The starting design is a 76-residue minibinder that lays two helices against an anti-sigma factor from Myxococcota.

Target sequence: MNTPRFGKSSALLLTALTLSACANRYHVDAEAPNYAAQADLAVRVNKTEQRELTMHIDHLAPPSRIDPALKAYAVWIFVPGHGSAKLGMLDYDADDRTGEIVATAGYEKFEVVVTLEADPSTPVPSDRVVLRKVVGKG

Starting design: QSFLERLLKIVKKLHRIVINALQEMQFELQQIVKRMGRDSKRAKEMLRILNKITERAERIFRKIIEILEELIEEEQ

The two are predicted to dock like this:
């Protein structure tokens, strides 16, 4: 490693990466029963310190294949000391077996949780967690 | 900076403020639902409405922002 060139070029790269690192990226493997699913999660800090969340999940089985009563995947945030809020439903594509969501979280630290739901309009998360990831630092 | 760019900045700020407020309301109402258990039917219905409002607000803001960004691009 060339310290003088690394110092200058790496400082510019680290500065650029630091600016890009306002978007933290996560790769998350699913839990039972949908073990094959893999999620890419990008979280951006905006000027009001809210988190903009983009999630794309691959290899996502249709809910009815897991259990005939299941209809949808829902996405929530859990914030320690506050509780949970629904971000919405995954935009599920049965042909590609993918799910997508873009949403806003108003907190620096939160857990993103994806659940399987029999009632897509449910106001509370089920116990059937597909994946979860703690986002933020500290 | 153009009028459209100033408007976009204002709309993005409102988007973040409104969604944060709706999520805080969801937190409070979810605690009520959790505490009330079987007696939570009306609270659950209110939370269901609030979830819909939050989802609709998110879609509306994203659409407005998308349109403004397109208009700004065309203006340049």
């Amino acid at each position: 490693m060339n310290t003088p060139r690394f110092g200058k070029s790496s400082a510019l790269l680290l500065t650029a990466l630091t600016l890009s690192a306002c978007a933290n990226r996560y790769h998350v493997d699913a839990e039972a029963p949908n073990y094959a699913a893999q999620a890419d999660l990008a979280v951006r800090v905006n000027k009001t310190e809210q988190r903009e969340l983009t999630m794309h999940i691959d290899h996502l089985a249709p809910p009815s294949r897991i259990d005939p009563a299941l209809k949808a995947y829902a996405v929530w945030i859990f914030v320690p000391g506050h509780g949970s809020a629904k971000l919405g439903m995954l935009d599920y594509d049965a042909d590609d077996r993918t799910g997508e969501i873009v949403a806003t979280a108003g907190y620096e630290k939160f857990e993103v949780v994806v659940t399987l739901e029999a009632d897509p309009s449910t106001p509370v998360p089920s116990d059937r967690v597909v994946l979860r990831k703690v986002v933020g630092k500290g | 900076q153009s009028f459209l760019e100033r408007l976009l900045k204002i709309v993005k700020k409102l988007h973040r403020i409104v969604i944060n407020a709706l999520q805080e309301m969801q937190f409070e109402l979810q605690q009520i639902v959790k505490r009330m258990g079987r007696d939570s039917k009306r609270a659950k219905e209110m939370l269901r409405i609030l979830n819909k409002i939050t989802e609709r607000a998110e879609r509306i803001f994203r659409k407005i922002i998308e349109i403004l960004e397109e208009l700004i691009e065309e203006e340049q």

Structures and effects on binding all come from computational prediction, and none is measured.

On helix 1, F27 rests among target V79, H82, G83, S84, A85 and Y107, while N20, Q23 and Q26 hydrogen-bond to the target backbone. On helix 2, K44, L47 and R48 gather around target P123, and E58 hydrogen-bonds to target T104. R48 and R62 form salt bridges with target D119 and E52, respectively.

Each variant is compared with the parent sequence, the best design up to that point. Substitutions always refer to the binder.

## Variant 1

N20Q+Q26R+E58A is predicted to be damaging. In the parent, N20, Q26 and E58 hydrogen-bond to the backbone of target G106, K86 and T104, respectively. The variant cannot be placed reliably, so its contacts are unknown. Alanine has no side-chain hydrogen bond to offer, which may contribute.

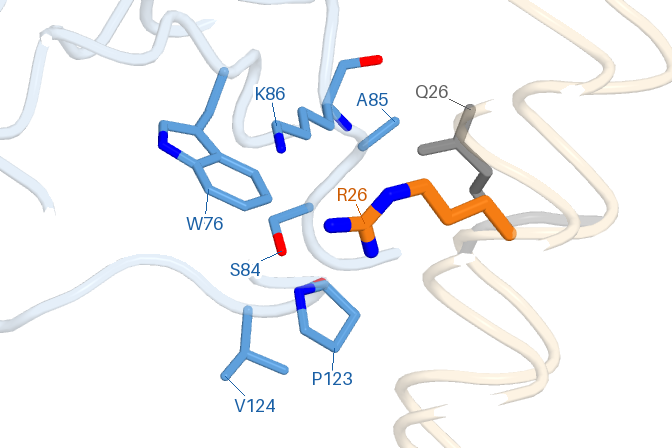
Q26R near target A85 and K86, overlaid on the parent's pose, with the old side chain gray, the new one orange and target residues blue. In every panel, a dashed line is a polar contact in that particular model; the text goes by what most predictions agree on, which may be fewer bonds.

## Variant 2

K9S+R16Y comes out level in the prediction, and the parent stays. Position 9 has no lasting target contact either way. R16 only grazes target T48 and Q50, whereas Y16 lies against Q50 and G106 and hydrogen-bonds to the G106 backbone. The extra contact brings no evident benefit.

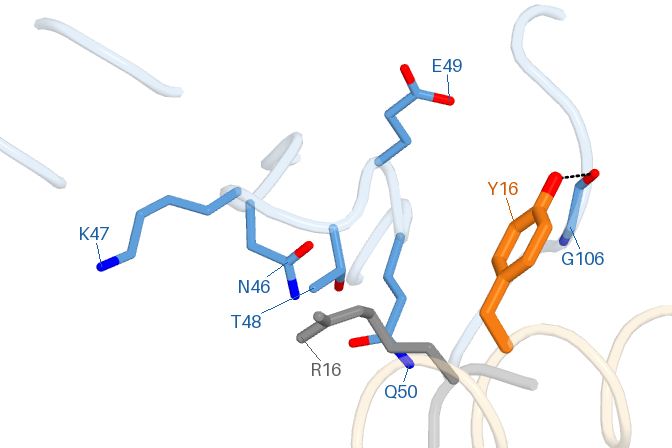
R16Y beside target T48, Q50 and G106.

## Variant 3

K12Q+E58D is far more likely to bind, by the model, and becomes the parent. Q12 brushes target K47 and T48, where K12 had no stable contact. D58 keeps glutamate's hydrogen bonds to the side chain and backbone of target T104. The shorter acid may be cheaper to hold in place, and removing a positive charge near target K47 may help, but the contacts do not explain so large a gain.

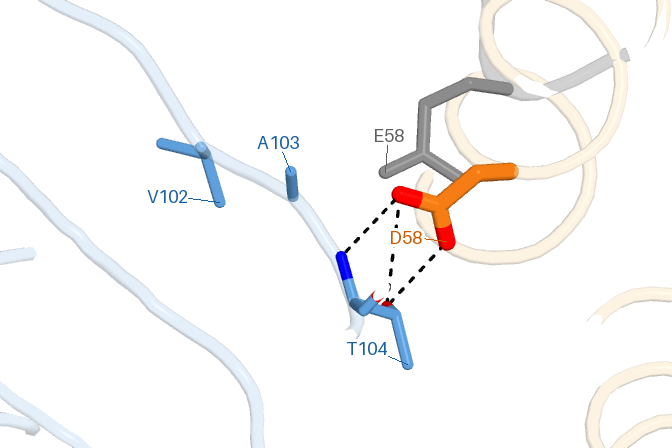
E58D with target V102, A103 and T104.

## Variant 4

A21T+K34E is predicted to be tolerated, with no real change, and is not kept. Both positions lie on helix 1 without settled target contacts before or after, which may be why even a charge reversal passes unnoticed.

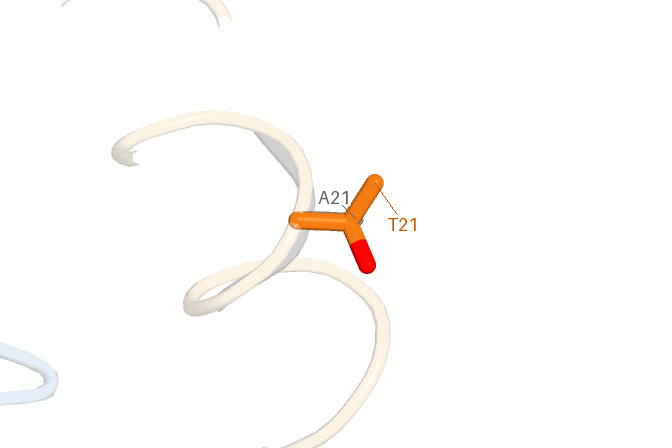
A21T, with no target residue close enough to draw.

## Variant 5

K13Q+D58Q comes out behind in the prediction. Position 13 skims target T48 either way. Q58 retains the bond to the backbone of target T104 but loses the one to its hydroxyl, suggesting that a carboxylate suits this threonine better than an amide.

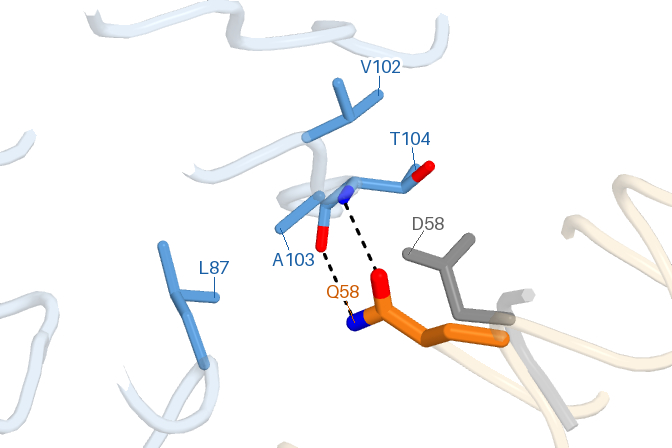
D58Q facing target A103 and T104.

## Variant 6

R48M+R62Y is predicted to be highly damaging. M48 still touches target S121 and P123, but cannot reproduce arginine's salt bridge to D119 or its bond to the S121 backbone. Y62 trades a bond to the backbone of target V102 for bonds to A103 and T104. The new bonds apparently do not make up for removing both arginines.

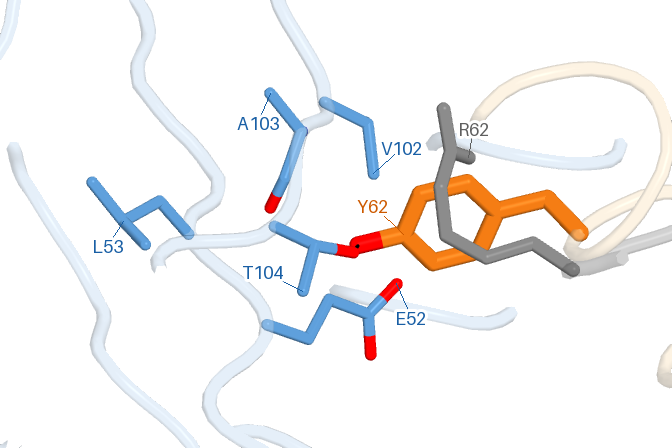
R62Y among target E52, V102, A103 and T104.

## Variant 7

R16K+F27I is predicted to be advantageous and is carried forward. K16 preserves arginine's contacts with target T48 and Q50, including a bond to the T48 backbone. I27 occupies phenylalanine's patch around target V79 and Y107, though it misses A85. A compact hydrophobic group may fit better there, but either substitution could be responsible.

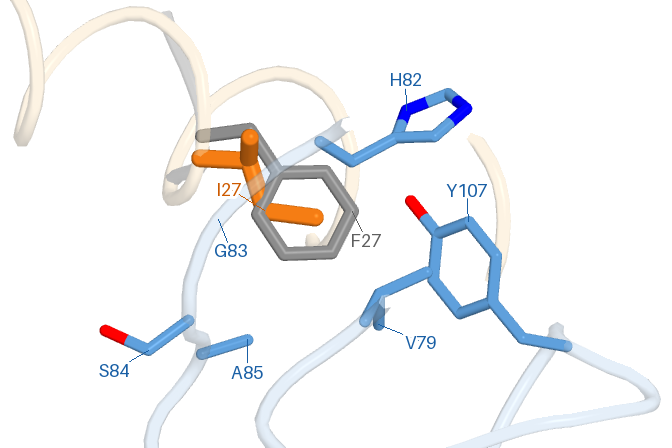
F27I surrounded by target V79, H82, G83, S84, A85 and Y107.

## Variant 8

By the model, L47V+R62K is less likely to bind. V47 still meets target P123, while K62 leaves target V102 to hydrogen-bond with T104. Binder H15, I19 and D58 all lose their packing against that threonine, so these conservative changes may loosen a shared contact point.

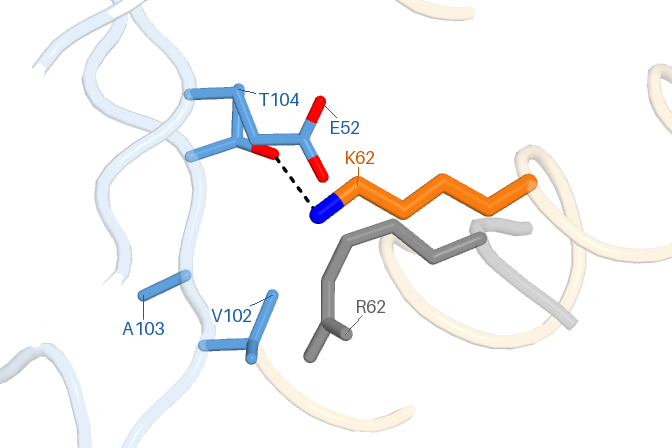
R62K near target V102 and T104.

## Variant 9

K16I+R48Y+R62K falls far behind in the prediction. I16 gives up the bond to the backbone of target T48. Y48 loses the parent's hydrogen bonds to target S121 and its contact with P123. K62 gains a salt bridge to target E52 but again abandons V102. That ion pair seems a poor exchange for the lost backbone bonds.

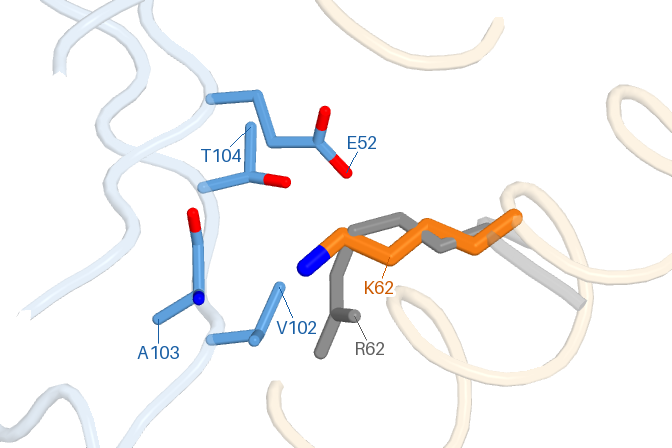
R62K with target E52, V102, A103 and T104.

## Variant 10

V18A+A21T+S40A comes out ahead in the prediction and is the new parent. None of these positions holds a target contact, though the backbone of binder K16 gains a bond to target Q50. A21T gave no gain alongside K34E in variant 4. Alanine favors helices more than valine or serine does, so a steadier fold is a plausible explanation.

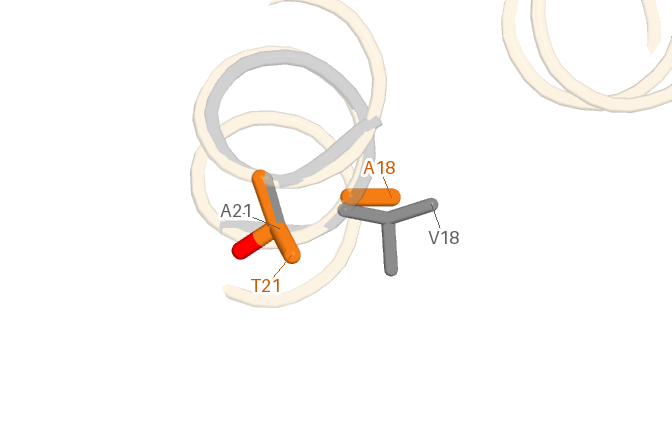
V18A and A21T, with no target residue within drawing range.

## Variant 11

The model rates H15M+V33E as less likely to bind. M15 touches target T104 as histidine did, and E33 loses valine's faint contact with target V124. Elsewhere, binder K16 gains a salt bridge to target E49 but loses its backbone bond to Q50. These small shifts leave the cause unclear.

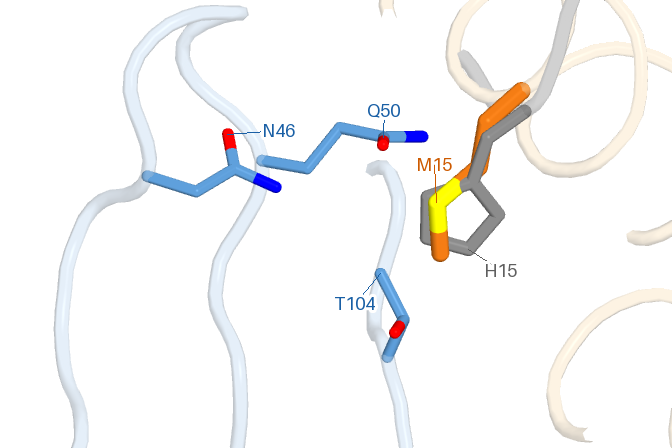
H15M beside target N46, Q50 and T104.

## Variant 12

For K16I+R62Y, the predicted damage is large. I16 loses contact with target T48 and the hydrogen bond to Q50, and binder N20 also loses its Q50 bond. Y62 again bonds to target T104 instead of the V102 backbone. R48 is retained this time, so replacing it cannot account for all the large losses.

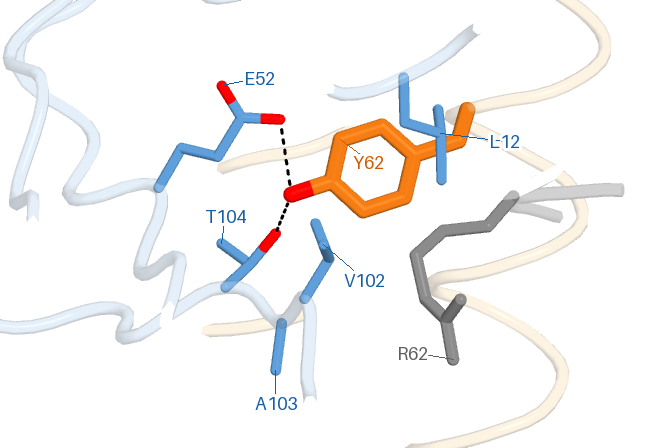
R62Y next to target E52, V102 and T104.

## Variant 13

E24P+Q31N is more likely to bind, by the model, and both substitutions are kept. P24 loses glutamate's hydrogen bond to target Y107, while N31 keeps glutamine's bond to the backbone of target H82. Binder I19 now reaches target Q50, and I27 reaches A85. Proline usually disrupts helices, but a small bend might seat this one better. The effects of the two substitutions cannot be separated.

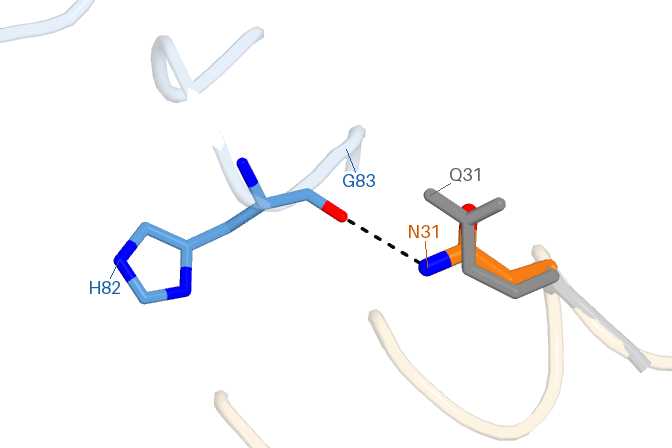
Q31N by target H82 and G83, with the earlier binder overlaid on the new pose.

## Variant 14

I27Q+V33I ends up behind the parent in the prediction. Q27 hydrogen-bonds to target Y107 and the G83 backbone but loses V79 and A85, and I33 no longer brushes target V124. Binder N31 also loses its bond to target H82. The patch around position 27 appears to value nonpolar contact over added hydrogen bonds.

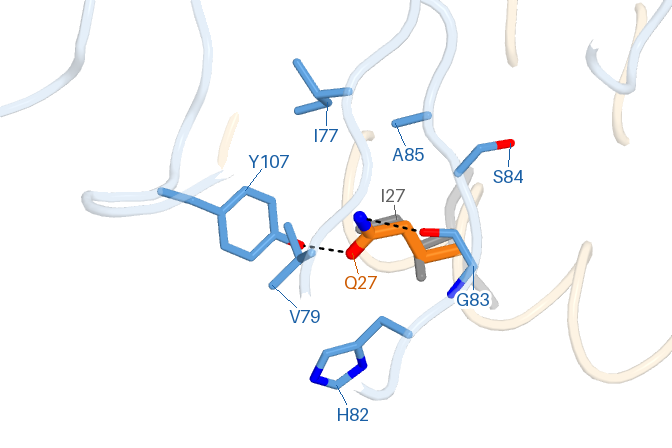
I27Q amid target V79, G83, A85 and Y107.

## Variant 15

L47F+R48M is predicted to be damaging. The larger F47 touches target K86 as well as P123, but M48 loses both P123 and the salt bridge to target D119. As in variant 6, methionine offers length without charge, which probably serves this polar loop poorly.

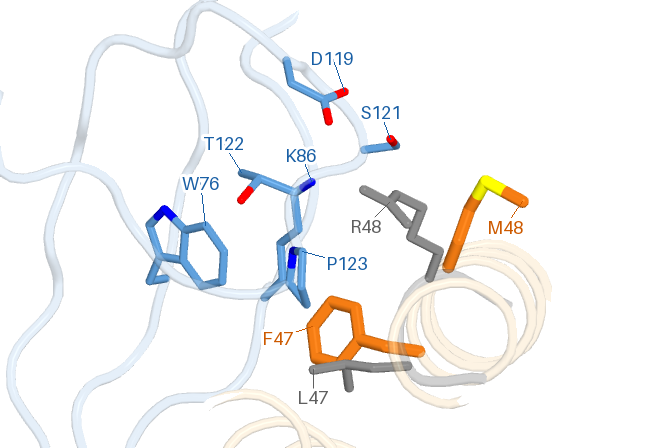
L47F and R48M near target K86, D119, S121 and P123.

## Variant 16

I19G+R48L+R62Y is much less likely to bind, by the model. G19 removes the side chain that lay against target Q50 and T104, and may weaken helix 1. L48 loses target D119 and P123, and Y62 once more gives up the bond to the backbone of target V102. Any of these could contribute.

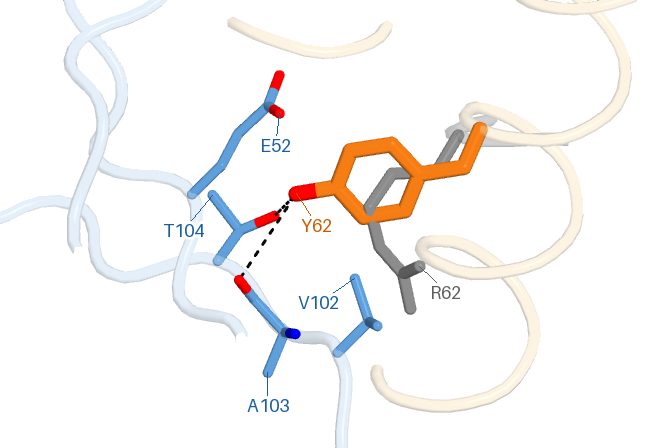
R62Y alongside target E52, V102, A103 and T104.

## The final design

Variant 13 is the best overall, with a confidently modelled interface, and comes out far ahead of the start in the prediction. It carries K12Q+R16K+V18A+A21T+E24P+F27I+Q31N+S40A+E58D.

Final sequence: QSFLERLLKIVQKLHKIAINTLQPMQIELQNIVKRMGRDAKRAKEMLRILNKITERADRIFRKIIEILEELIEEEQ

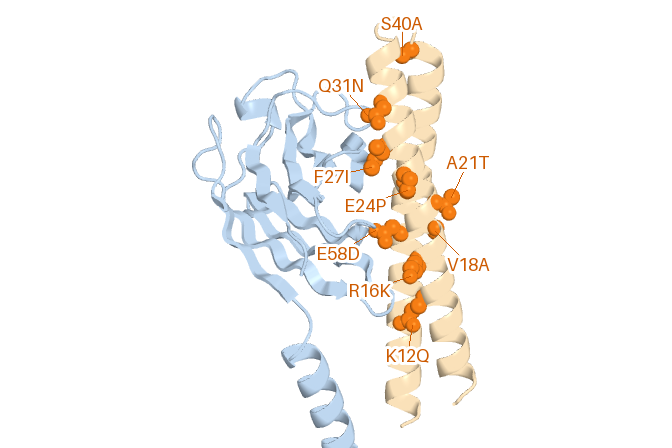
The final complex, with the target pale blue, the binder pale orange and side chains that differ from the start as orange spheres.

## What the target wants

The predictions favor hydrogen bonds to the target's exposed backbone, supported by compact hydrophobic contacts. Every variant combines substitutions, so preferences at single positions are inferences.

On helix 1, they favor a nonpolar residue such as I27 between target V79 and Y107, I19 against target Q50 and T104, and a long basic side chain at 16 beside target T48. Binder Q23, Q26, Q30 and N31 supply amides that bond to the target backbone.

On helix 2, they favor a short acid at 58 for target T104, R48 for the target loop bearing D119, S121 and P123, and R62 for the backbone of target V102. Every variant replacing either arginine is predicted to be worse. Alanines at 18 and 40 may help from outside the interface.

The changes to avoid, on these predictions, are replacing those arginines, removing the acid at 58, making 27 polar, and placing isoleucine at 16 or glycine at 19. A new hydrogen bond or salt bridge is not by itself a sign of better predicted binding.